Researcher: The target is the bacterial sporulation initiation phosphotransferase F: MADKKVLIVDDEENIRLLYKDAFEEDGYKVAISDGSEPILEVLDRESPDVVVLDIRLNQKLTGLDLLQDIRTTNSTLPVILSTAYDSFQHDMKSIAADCYVVKSVDLTELKAKVASFFE

The starting binder is an antibody Fv: VH: QVQLVQSGAEVKKPGSSVKVSCKASGYTGTSRFISWVRQAPGQGLEYLGIIWVFFGKANYNEKFKGRVTITADKSTSTAYMELSSLRSEDTAVYYCARVPFFASSDENGIYVWGQGTMVTVSS VL: DVVMTQSPLSLPVTLGQPASISCRSSQSLVDSLGYNLLYWFQQRPGQSPRRLIYEASNLDSGVPDRFSGSGSGTDFTLKISRVEAEDVGVYYCMQQYTLTQTFGQGTKLEIK

Here is the predicted structure of the unmutated complex.
């Protein structure tokens, strides 16, 4: 876990803090964003090894828009989409993102997905 | 505000194909899933398929698999639906719709329909 | 495919009176977070459909509060507390639980 950096992009402060604490406890470096900054500028500054990206960010942007922006310049950076819907998970094969994770207070699945990129 | 503008009405002969376009206009680059739905005269709504415009990945109603091709041009924010081997029972109004990934009443969660394209198949 | 069954298919109503439309699905529409992925659309004569209700019970922006949605799982209801002339049209329920979206047959609301 040393030297691995997780970027959390979520517009809810409580979620950002919850995830930050959980991943730092596991030994990751963590950067946070509320989605208000251009994502490519955040990536240039923070150089994360994986992005956890909330789909529902704000009234103008979704995490899907940010994923599309990331993929214009970086086809290999792991991106995990955090979603309240599971109806598209079965049908939306991982064409641009490595997996979806349904939002939960139980972070077991999310942590496992993040760790899987660093085996 | 997102608007979906479809190509004009078409009259086709049986056995031919038709390609209907659906262009998103009036806006900024939100993610777009465009679905296609048809309505035969006096009938209900029937789903044909959906596309994620940016990645060009589509899924189809199995009833139409093999006859329907849904494509997109992300540079023009345009989706296309092509129906081949046309029959008289394919006469319908064809709608495109922007389908939100999650529903809400804000800009990211609205469901928007195009104006419809009448396709008439007659000999 | 998930089969959506509406009742009634024809609904004549006197102005000012309530209307109720039933929608039943062939399987549960509740996702892993407890949301009902059931939607109601209105199609006025000669127009494209518009969404009225999302996730079973939430009114879309600009929809009059005389419309309401209820139900969970497999059984859903759209209600109009006081029908107005502008409410004439066909009403569809739709599920988005599976990738292949499916609609009910439609309920034609008419003024007696």
């Amino acid at each position: 876990m040393a030297d691995k950096k997780v970027l959390i992009v979520d517009d809810e402060e409580n979620i950002r803090l919850l995830y930050k604490d959980a991943f730092e406890e596991d030994g990751y470096k963590v950067a946070i964003s509320d989605g208000s900054e251009p994502i490519l500028e955040v990536l240039d500054r923070e150089s994360p090894d994986v992005v956890v990206l909330d789909i529902r960010l704000n009234q103008k942007l979704t995490g899907l828009d940010l994923l599309q922006d990331i993929r214009t310049t970086n086809s290999t950076l792991p991106v995990i989409l955090s979603t309240a819907y599971d109806s598209f998970q079965h049908d939306m094969k991982s064409i641009a993102a490595d997996c979806y994770v349904v939002k939960s207070v139980d972070l077991t699945e999310l942590k496992a997905k993040v760790a899987s990129f660093f085996e | 505000q997102v608007q979906l503008v479809q190509s004009g009405a078409e009259v086709k002969k049986p056995g031919s194909s038709v390609k209907v376009s659906c262009k998103a206009s009036g806006y900024t680059g939100t993610s777009r899933f465009i679905s296609w739905v048809r309505q035969a005269p006096g009938q209900g709504l029937e789903y044909l398929g959906i596309i994620w415009v940016f990645f060009g990945k589509a899924n189809y109603n199995e009833k139409f698999k093999g006859r329907v091709t849904i494509t997109a041009d992300k540079s023009t924010s345009t989706a296309y639906m092509e129906l081949s081997s046309l029959r008289s029972e394919d006469t319908a109004v064809y709608y495109c719709a922007r389908v939100p990934f999650f529903a809400s009443s804000d800009e990211n969660g609205i469901y928007v329909w195009g104006q419809g394209t009448m396709v008439t198949v007659s000999s | 495919d998930v089969v959506m069954t509406q009742s009634p298919l024809s609904l004549p109503v006197t102005l000012g009176q309530p209307a109720s439309i039933s929608c039943r699905s062939s399987q549960s529409l509740v996702d892993s977070l407890g949301y009902n992925l059931l939607y109601w659309f209105q199609q006025r004569p000669g127009q494209s459909p518009r969404r009225l209700i999302y996730e079973a019970s939430n009114l879309d922006s600009g929809v009059p509060d005389r419309f309401s949605g209820s139900g969970s799982g497999t059984d859903f209801t759209l209600k109009i507390s006081r029908v107005e002339a502008e409410d004439v049209g066909v009403y569809y329920c739709m599920q988005q639980y599976t990738l292949t979206q499916t609609f009910g047959q439609g309920t034609k609301l008419e003024i007696k």

Where do they meet?

Modeller: The structures and effects on binding here are computed, and however reasonable they look, none is measured. Numbering runs sequentially along each chain; binder residues carry VH or VL, and all others belong to the target.

VH aromatic rings cover a hydrophobic patch formed by helical L64, F88, M92 and I95, together with loop residue I55. At its edge, VH S31 hydrogen bonds to D65. VL lies against the loop bearing A84 and Y85 and also reaches D91.

Researcher: How does the mutant combining VH F54A and VH F101I fare?

Modeller: It comes out far behind the start in the prediction. VH F54 in CDR-H2 originally rests on Q68, while VH F101 in CDR-H3 fits against I55, L64 and F88. Both edits remove a ring, probably leaving that surface poorly covered. The mutant cannot be placed reliably, so its contacts are unknown, and neither edit can be blamed alone.

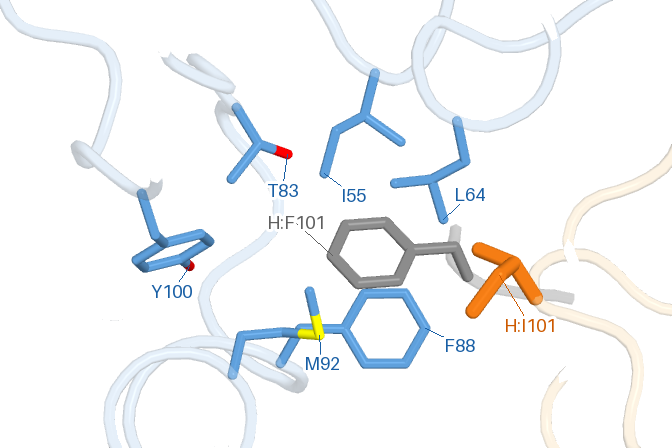
VH F101I is shown near target I55, L64 and F88, with the old side chain gray, the new one orange and target residues blue. Dashes in these pictures mark polar contacts in a single prediction; the text counts only contacts that most of the models share.

Researcher: What about VH F33I, in CDR-H1?

Modeller: That is expected to hurt badly relative to the start. The phenylalanine lies against L64, and there is no dependable pose for its replacement. Isoleucine is also hydrophobic, so I infer that this spot needs the reach or flat face of a ring.

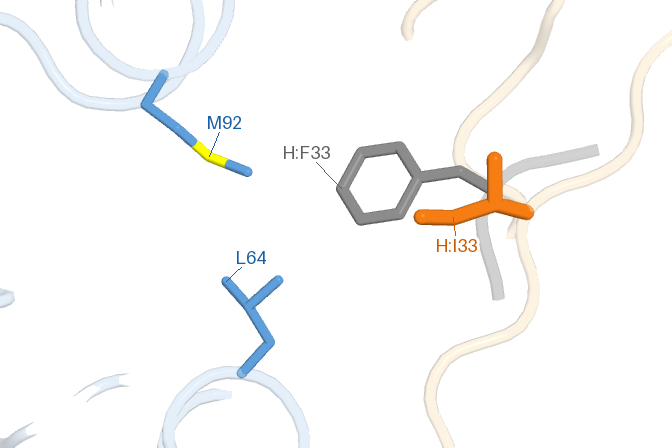
VH F33I is shown beside target L64 and M92.

Researcher: And VH W52F, in CDR-H2?

Modeller: The prediction puts it behind the start. VH W52 covers L64, M92 and I95 while hydrogen bonding to Q68, a good match for a greasy patch with a polar rim. The new contacts are uncertain, but phenylalanine is smaller and has no ring NH to donate, which could compromise both roles.

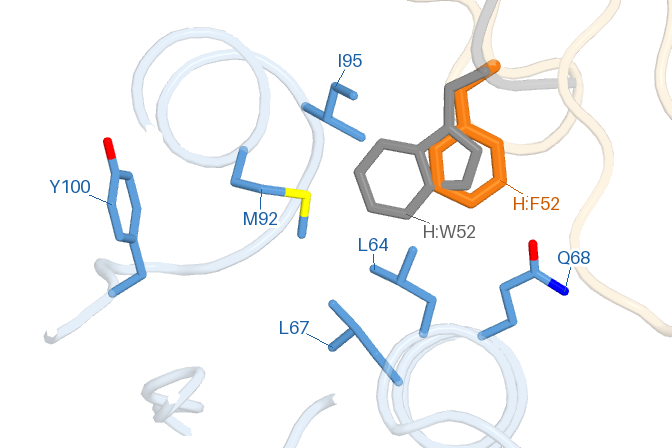
VH W52F appears among target L64, Q68, M92 and I95.

Researcher: What does VH W52A do?

Modeller: It is also expected to hurt compared with the start, and it yields no trustworthy pose. A methyl group is unlikely to span L64, M92 and I95, and cannot hydrogen bond to Q68. Since phenylalanine falls short too, the position seems to want something particular to tryptophan.

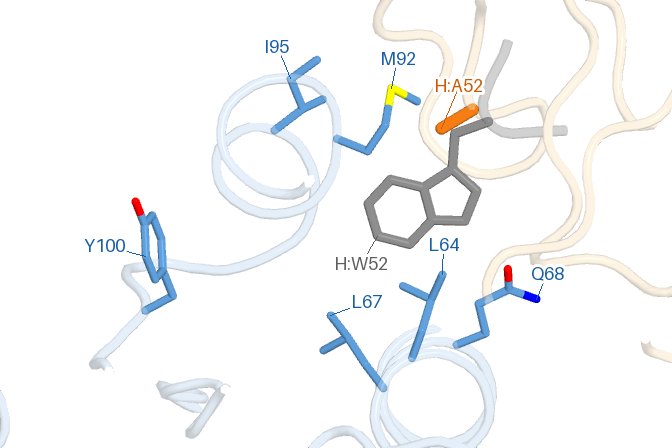
VH W52A is drawn with target L64, Q68, M92 and I95.

Researcher: Suppose VH W52F is paired with VH E107D.

Modeller: That mutant lands far behind the start in the prediction. VH W52F alone costs less, which suggests that shortening VH E107 adds harm in this background. Yet that CDR-H3 glutamate has no consistent contact with the target, and the mutant's placement is unresolved, so the contacts don't explain the extra loss.

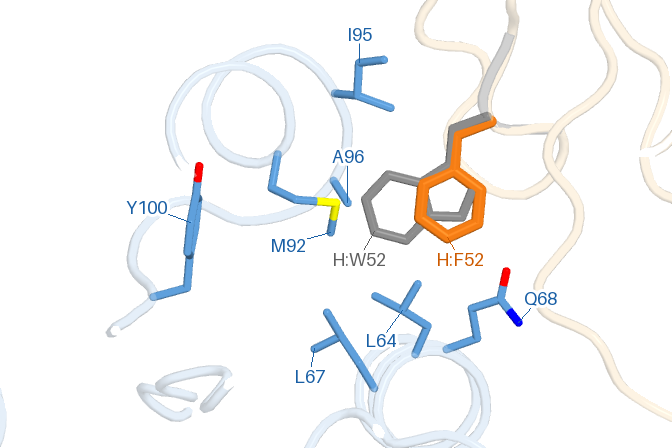
VH W52F, from the mutant also carrying VH E107D, is shown near target L64, Q68, M92 and I95.

Researcher: How about VH W52Y with VH F101V?

Modeller: Together they are expected to hurt, and the start remains the best design so far. Tyrosine offers a ring and a hydrogen bond donor, but in a different geometry from the tryptophan that reaches Q68. Valine offers less surface to I55, L64 and F88 than phenylalanine does. Either could be responsible, and there is no reliable structure to consult.

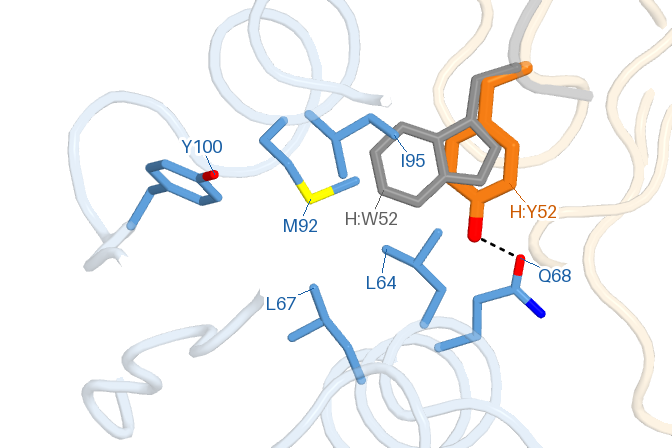
VH W52Y is shown with target L64, Q68, M92 and I95.

Researcher: What happens with VH N108D, in CDR-H3?

Modeller: It comes out behind the start in the prediction. The asparagine only grazes Q59 and K60 in a target loop, and where the aspartate sits is unclear. The edit preserves size but swaps a hydrogen bond donor for a negative charge, which may be costly to shield from water. Such faint contacts leave that explanation tentative.

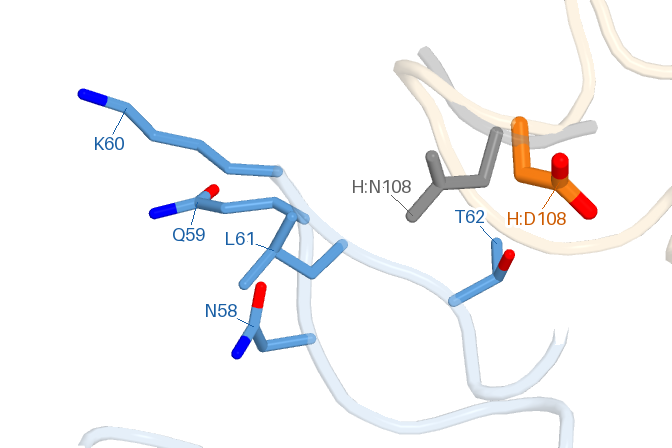
VH N108D, laid onto the earlier design's pose, is shown near target Q59 and K60.

Researcher: And VH A103F, in the same loop?

Modeller: It is predicted to be about level with the start, so it isn't kept. Alanine makes no lasting contact, and phenylalanine merely brushes Q59. There appears to be room for a ring here, but little for it to bury against.

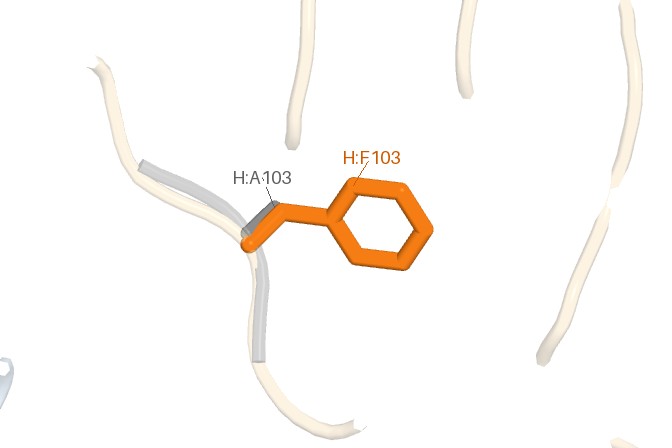
VH A103F is shown with the old binder laid onto the new pose and no target residue close enough to draw.

Researcher: What about VH F55P together with VL L37F?

Modeller: The pair trails the start in the prediction. Beforehand, VH F55 lightly touches Q68, and VL L37 in CDR-L1 leans on Y85; afterward, the pose is uncertain. Proline removes an aromatic side chain and constrains the CDR-H2 backbone, while phenylalanine adds bulk beside Y85. Their effects can't be separated.

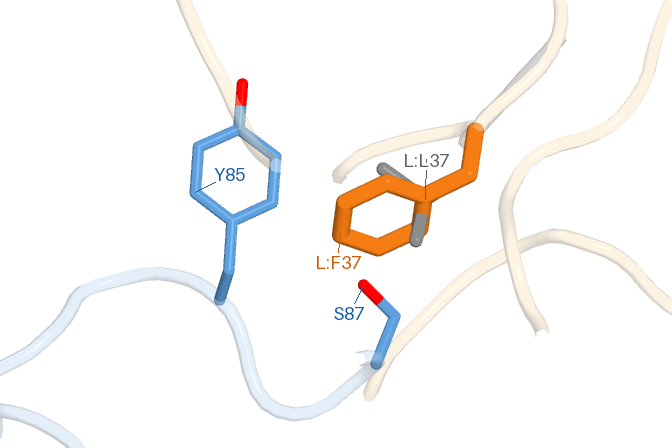
VL L37F, laid onto the earlier design's pose, is shown beside target Y85 and S87.

Researcher: How does VH F101Y with VH S104V do?

Modeller: This mutant comes out ahead of the start in the prediction and becomes the best design so far, with both edits carried forward. VH Y101 retains the packing against L64 and F88 but gives up I55. VH V104 skims N58 and Q59, where serine had no regular contact.

Elsewhere, VH F102 gains packing on F88, VH N108 hydrogen bonds to the K60 backbone, and VL E55 forms a salt bridge with R56. The benefit may come from the interface settling differently, though neither edit can claim it alone. Keeping a ring at VH 101 may matter, since the mutants with isoleucine or valine there fall behind, but those also carry other edits.

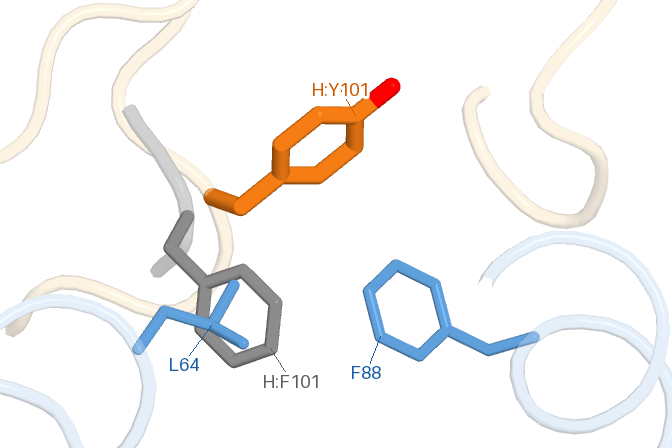
VH F101Y is shown against target L64 and F88, with the old binder laid onto the new pose.

Researcher: On that background, what does VL Y97W do?

Modeller: It is expected to make little difference, so tyrosine stays. Either residue at this CDR-L3 position lies against S87 and hydrogen bonds to it through the binder's backbone. That bond needs no particular side chain, and the larger ring finds no new partner.

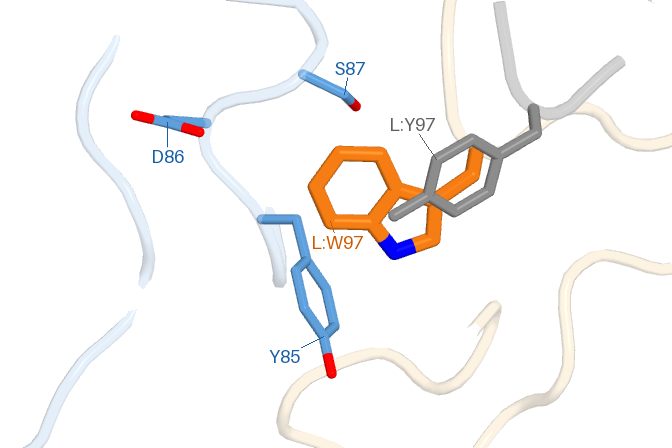
VL Y97W appears alongside target Y85, D86 and S87.

Researcher: And VL L37Y?

Modeller: That edit is expected to help, and it joins the best design so far. Tyrosine preserves leucine's packing on Y85 and adds a hydrogen bond to R56. A ring tipped with a hydroxyl plausibly suits a spot where aromatic and charged target loop residues sit together. The earlier VL L37F comes paired with VH F55P, so it cannot tell us whether the ring alone would suffice.

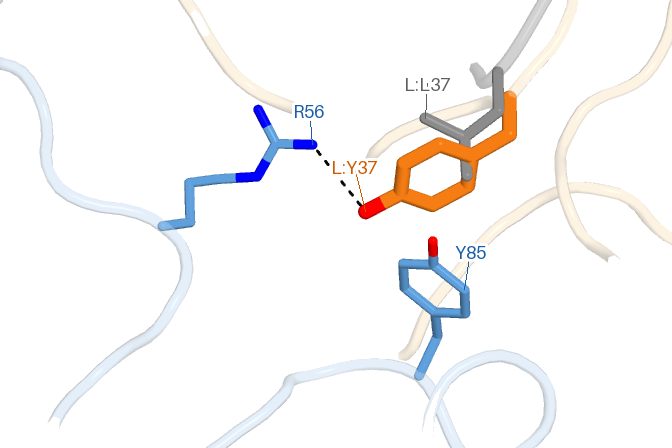
VL L37Y is shown with target R56 and Y85.

Researcher: What is the effect of VH F55Q?

Modeller: The mutant drops far behind the best design so far in the prediction. In that design, VH F55 rests against R71 on a target helix. A phenyl ring can cover arginine's long side chain and flat charged end, which a flexible, polar glutamine probably does less well. That remains an inference, because the mutant has no credible pose.

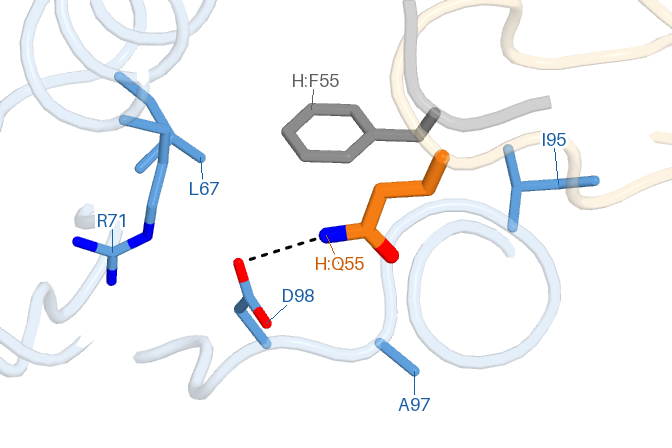
VH F55Q is drawn near target L67, R71 and I95.

Researcher: How does VL Y97N compare?

Modeller: It roughly ties with the best design so far in the prediction and is not carried forward. Tyrosine here lies against Y85 and makes a backbone hydrogen bond to S87. Asparagine also lies against Y85, bonds to it through the backbone, and hydrogen bonds to S87. VH W52 picks up L67 and A96 as well, without evident benefit. With tryptophan also neutral, VL 97 looks tolerant.

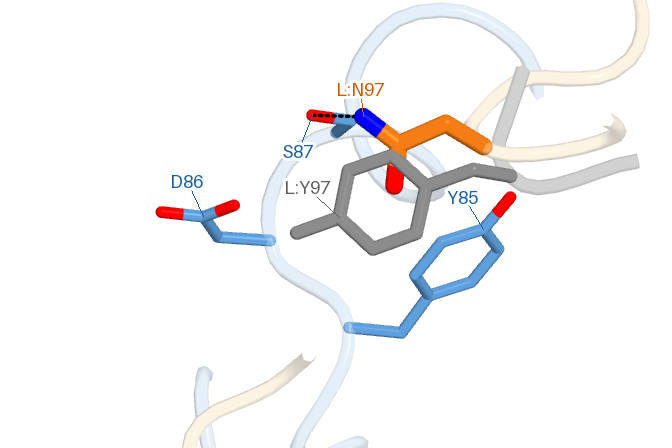
VL Y97N is shown next to target Y85, D86 and S87.

Researcher: What about VL L33E, in CDR-L1?

Modeller: It comes out ahead of the best design so far in the prediction and is kept. Glutamate maintains leucine's contact with A84 and adds a salt bridge to K103, although it also approaches the like charge of E12. Presumably the attraction outweighs the repulsion. VH W52 again gains L67 and A96, but those contacts also accompany the neutral VL Y97N, so the salt bridge is the likelier explanation.

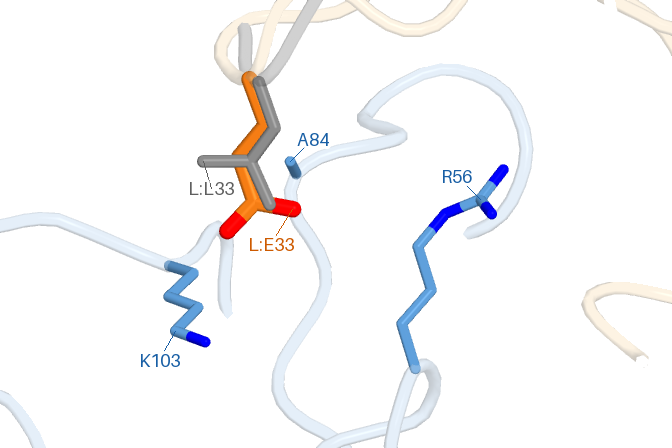
VL L33E is shown with target R56, A84 and K103.

Researcher: Which design is best overall?

Modeller: The one carrying VH F101Y, VH S104V, VL L37Y and VL L33E. It comes out far ahead of the start in the prediction, with moderate confidence in its modelled interface.

Its sequence is: VH: QVQLVQSGAEVKKPGSSVKVSCKASGYTGTSRFISWVRQAPGQGLEYLGIIWVFFGKANYNEKFKGRVTITADKSTSTAYMELSSLRSEDTAVYYCARVPYFAVSDENGIYVWGQGTMVTVSS VL: DVVMTQSPLSLPVTLGQPASISCRSSQSLVDSEGYNYLYWFQQRPGQSPRRLIYEASNLDSGVPDRFSGSGSGTDFTLKISRVEAEDVGVYYCMQQYTLTQTFGQGTKLEIK

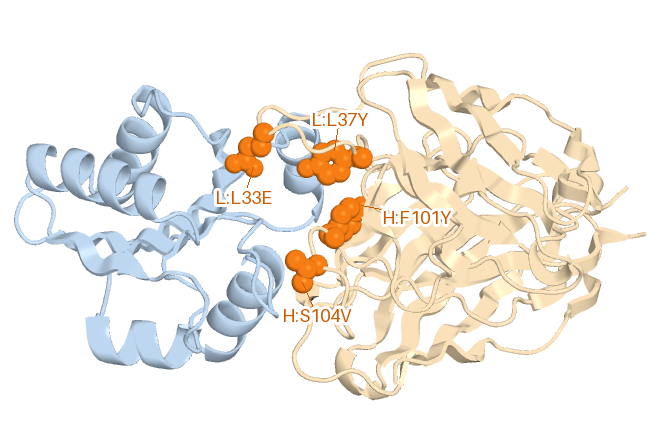
The whole final complex is shown with the target pale blue, the binder pale orange and the side chains that differ from the start as orange spheres.

Researcher: So what does this target want from a binder?

Modeller: The predictions favor aromatic side chains over the helical patch: phenylalanine at VH 33 against L64 and M92, tryptophan at VH 52 spanning the patch and bonding to Q68, and phenylalanine at VH 55 against L67, R71 and A96. VH F54, VH Y101 and VH F102 extend that cover, although the evidence for the first two comes from paired edits and for the last from the structure alone.

Around the target's loops, they favor polar groups with a specific partner: tyrosine at VL 37 for R56 and Y85, glutamate at VL 33 for K103, and asparagine at VH 108 by the K60 backbone. Extra bulk at VH 103 or VL 97 is expected to add little. The predictions argue against shrinking or removing the central rings, putting aspartate at VH 108, and assuming that a conservative edit without target contacts, such as VH E107D, is harmless.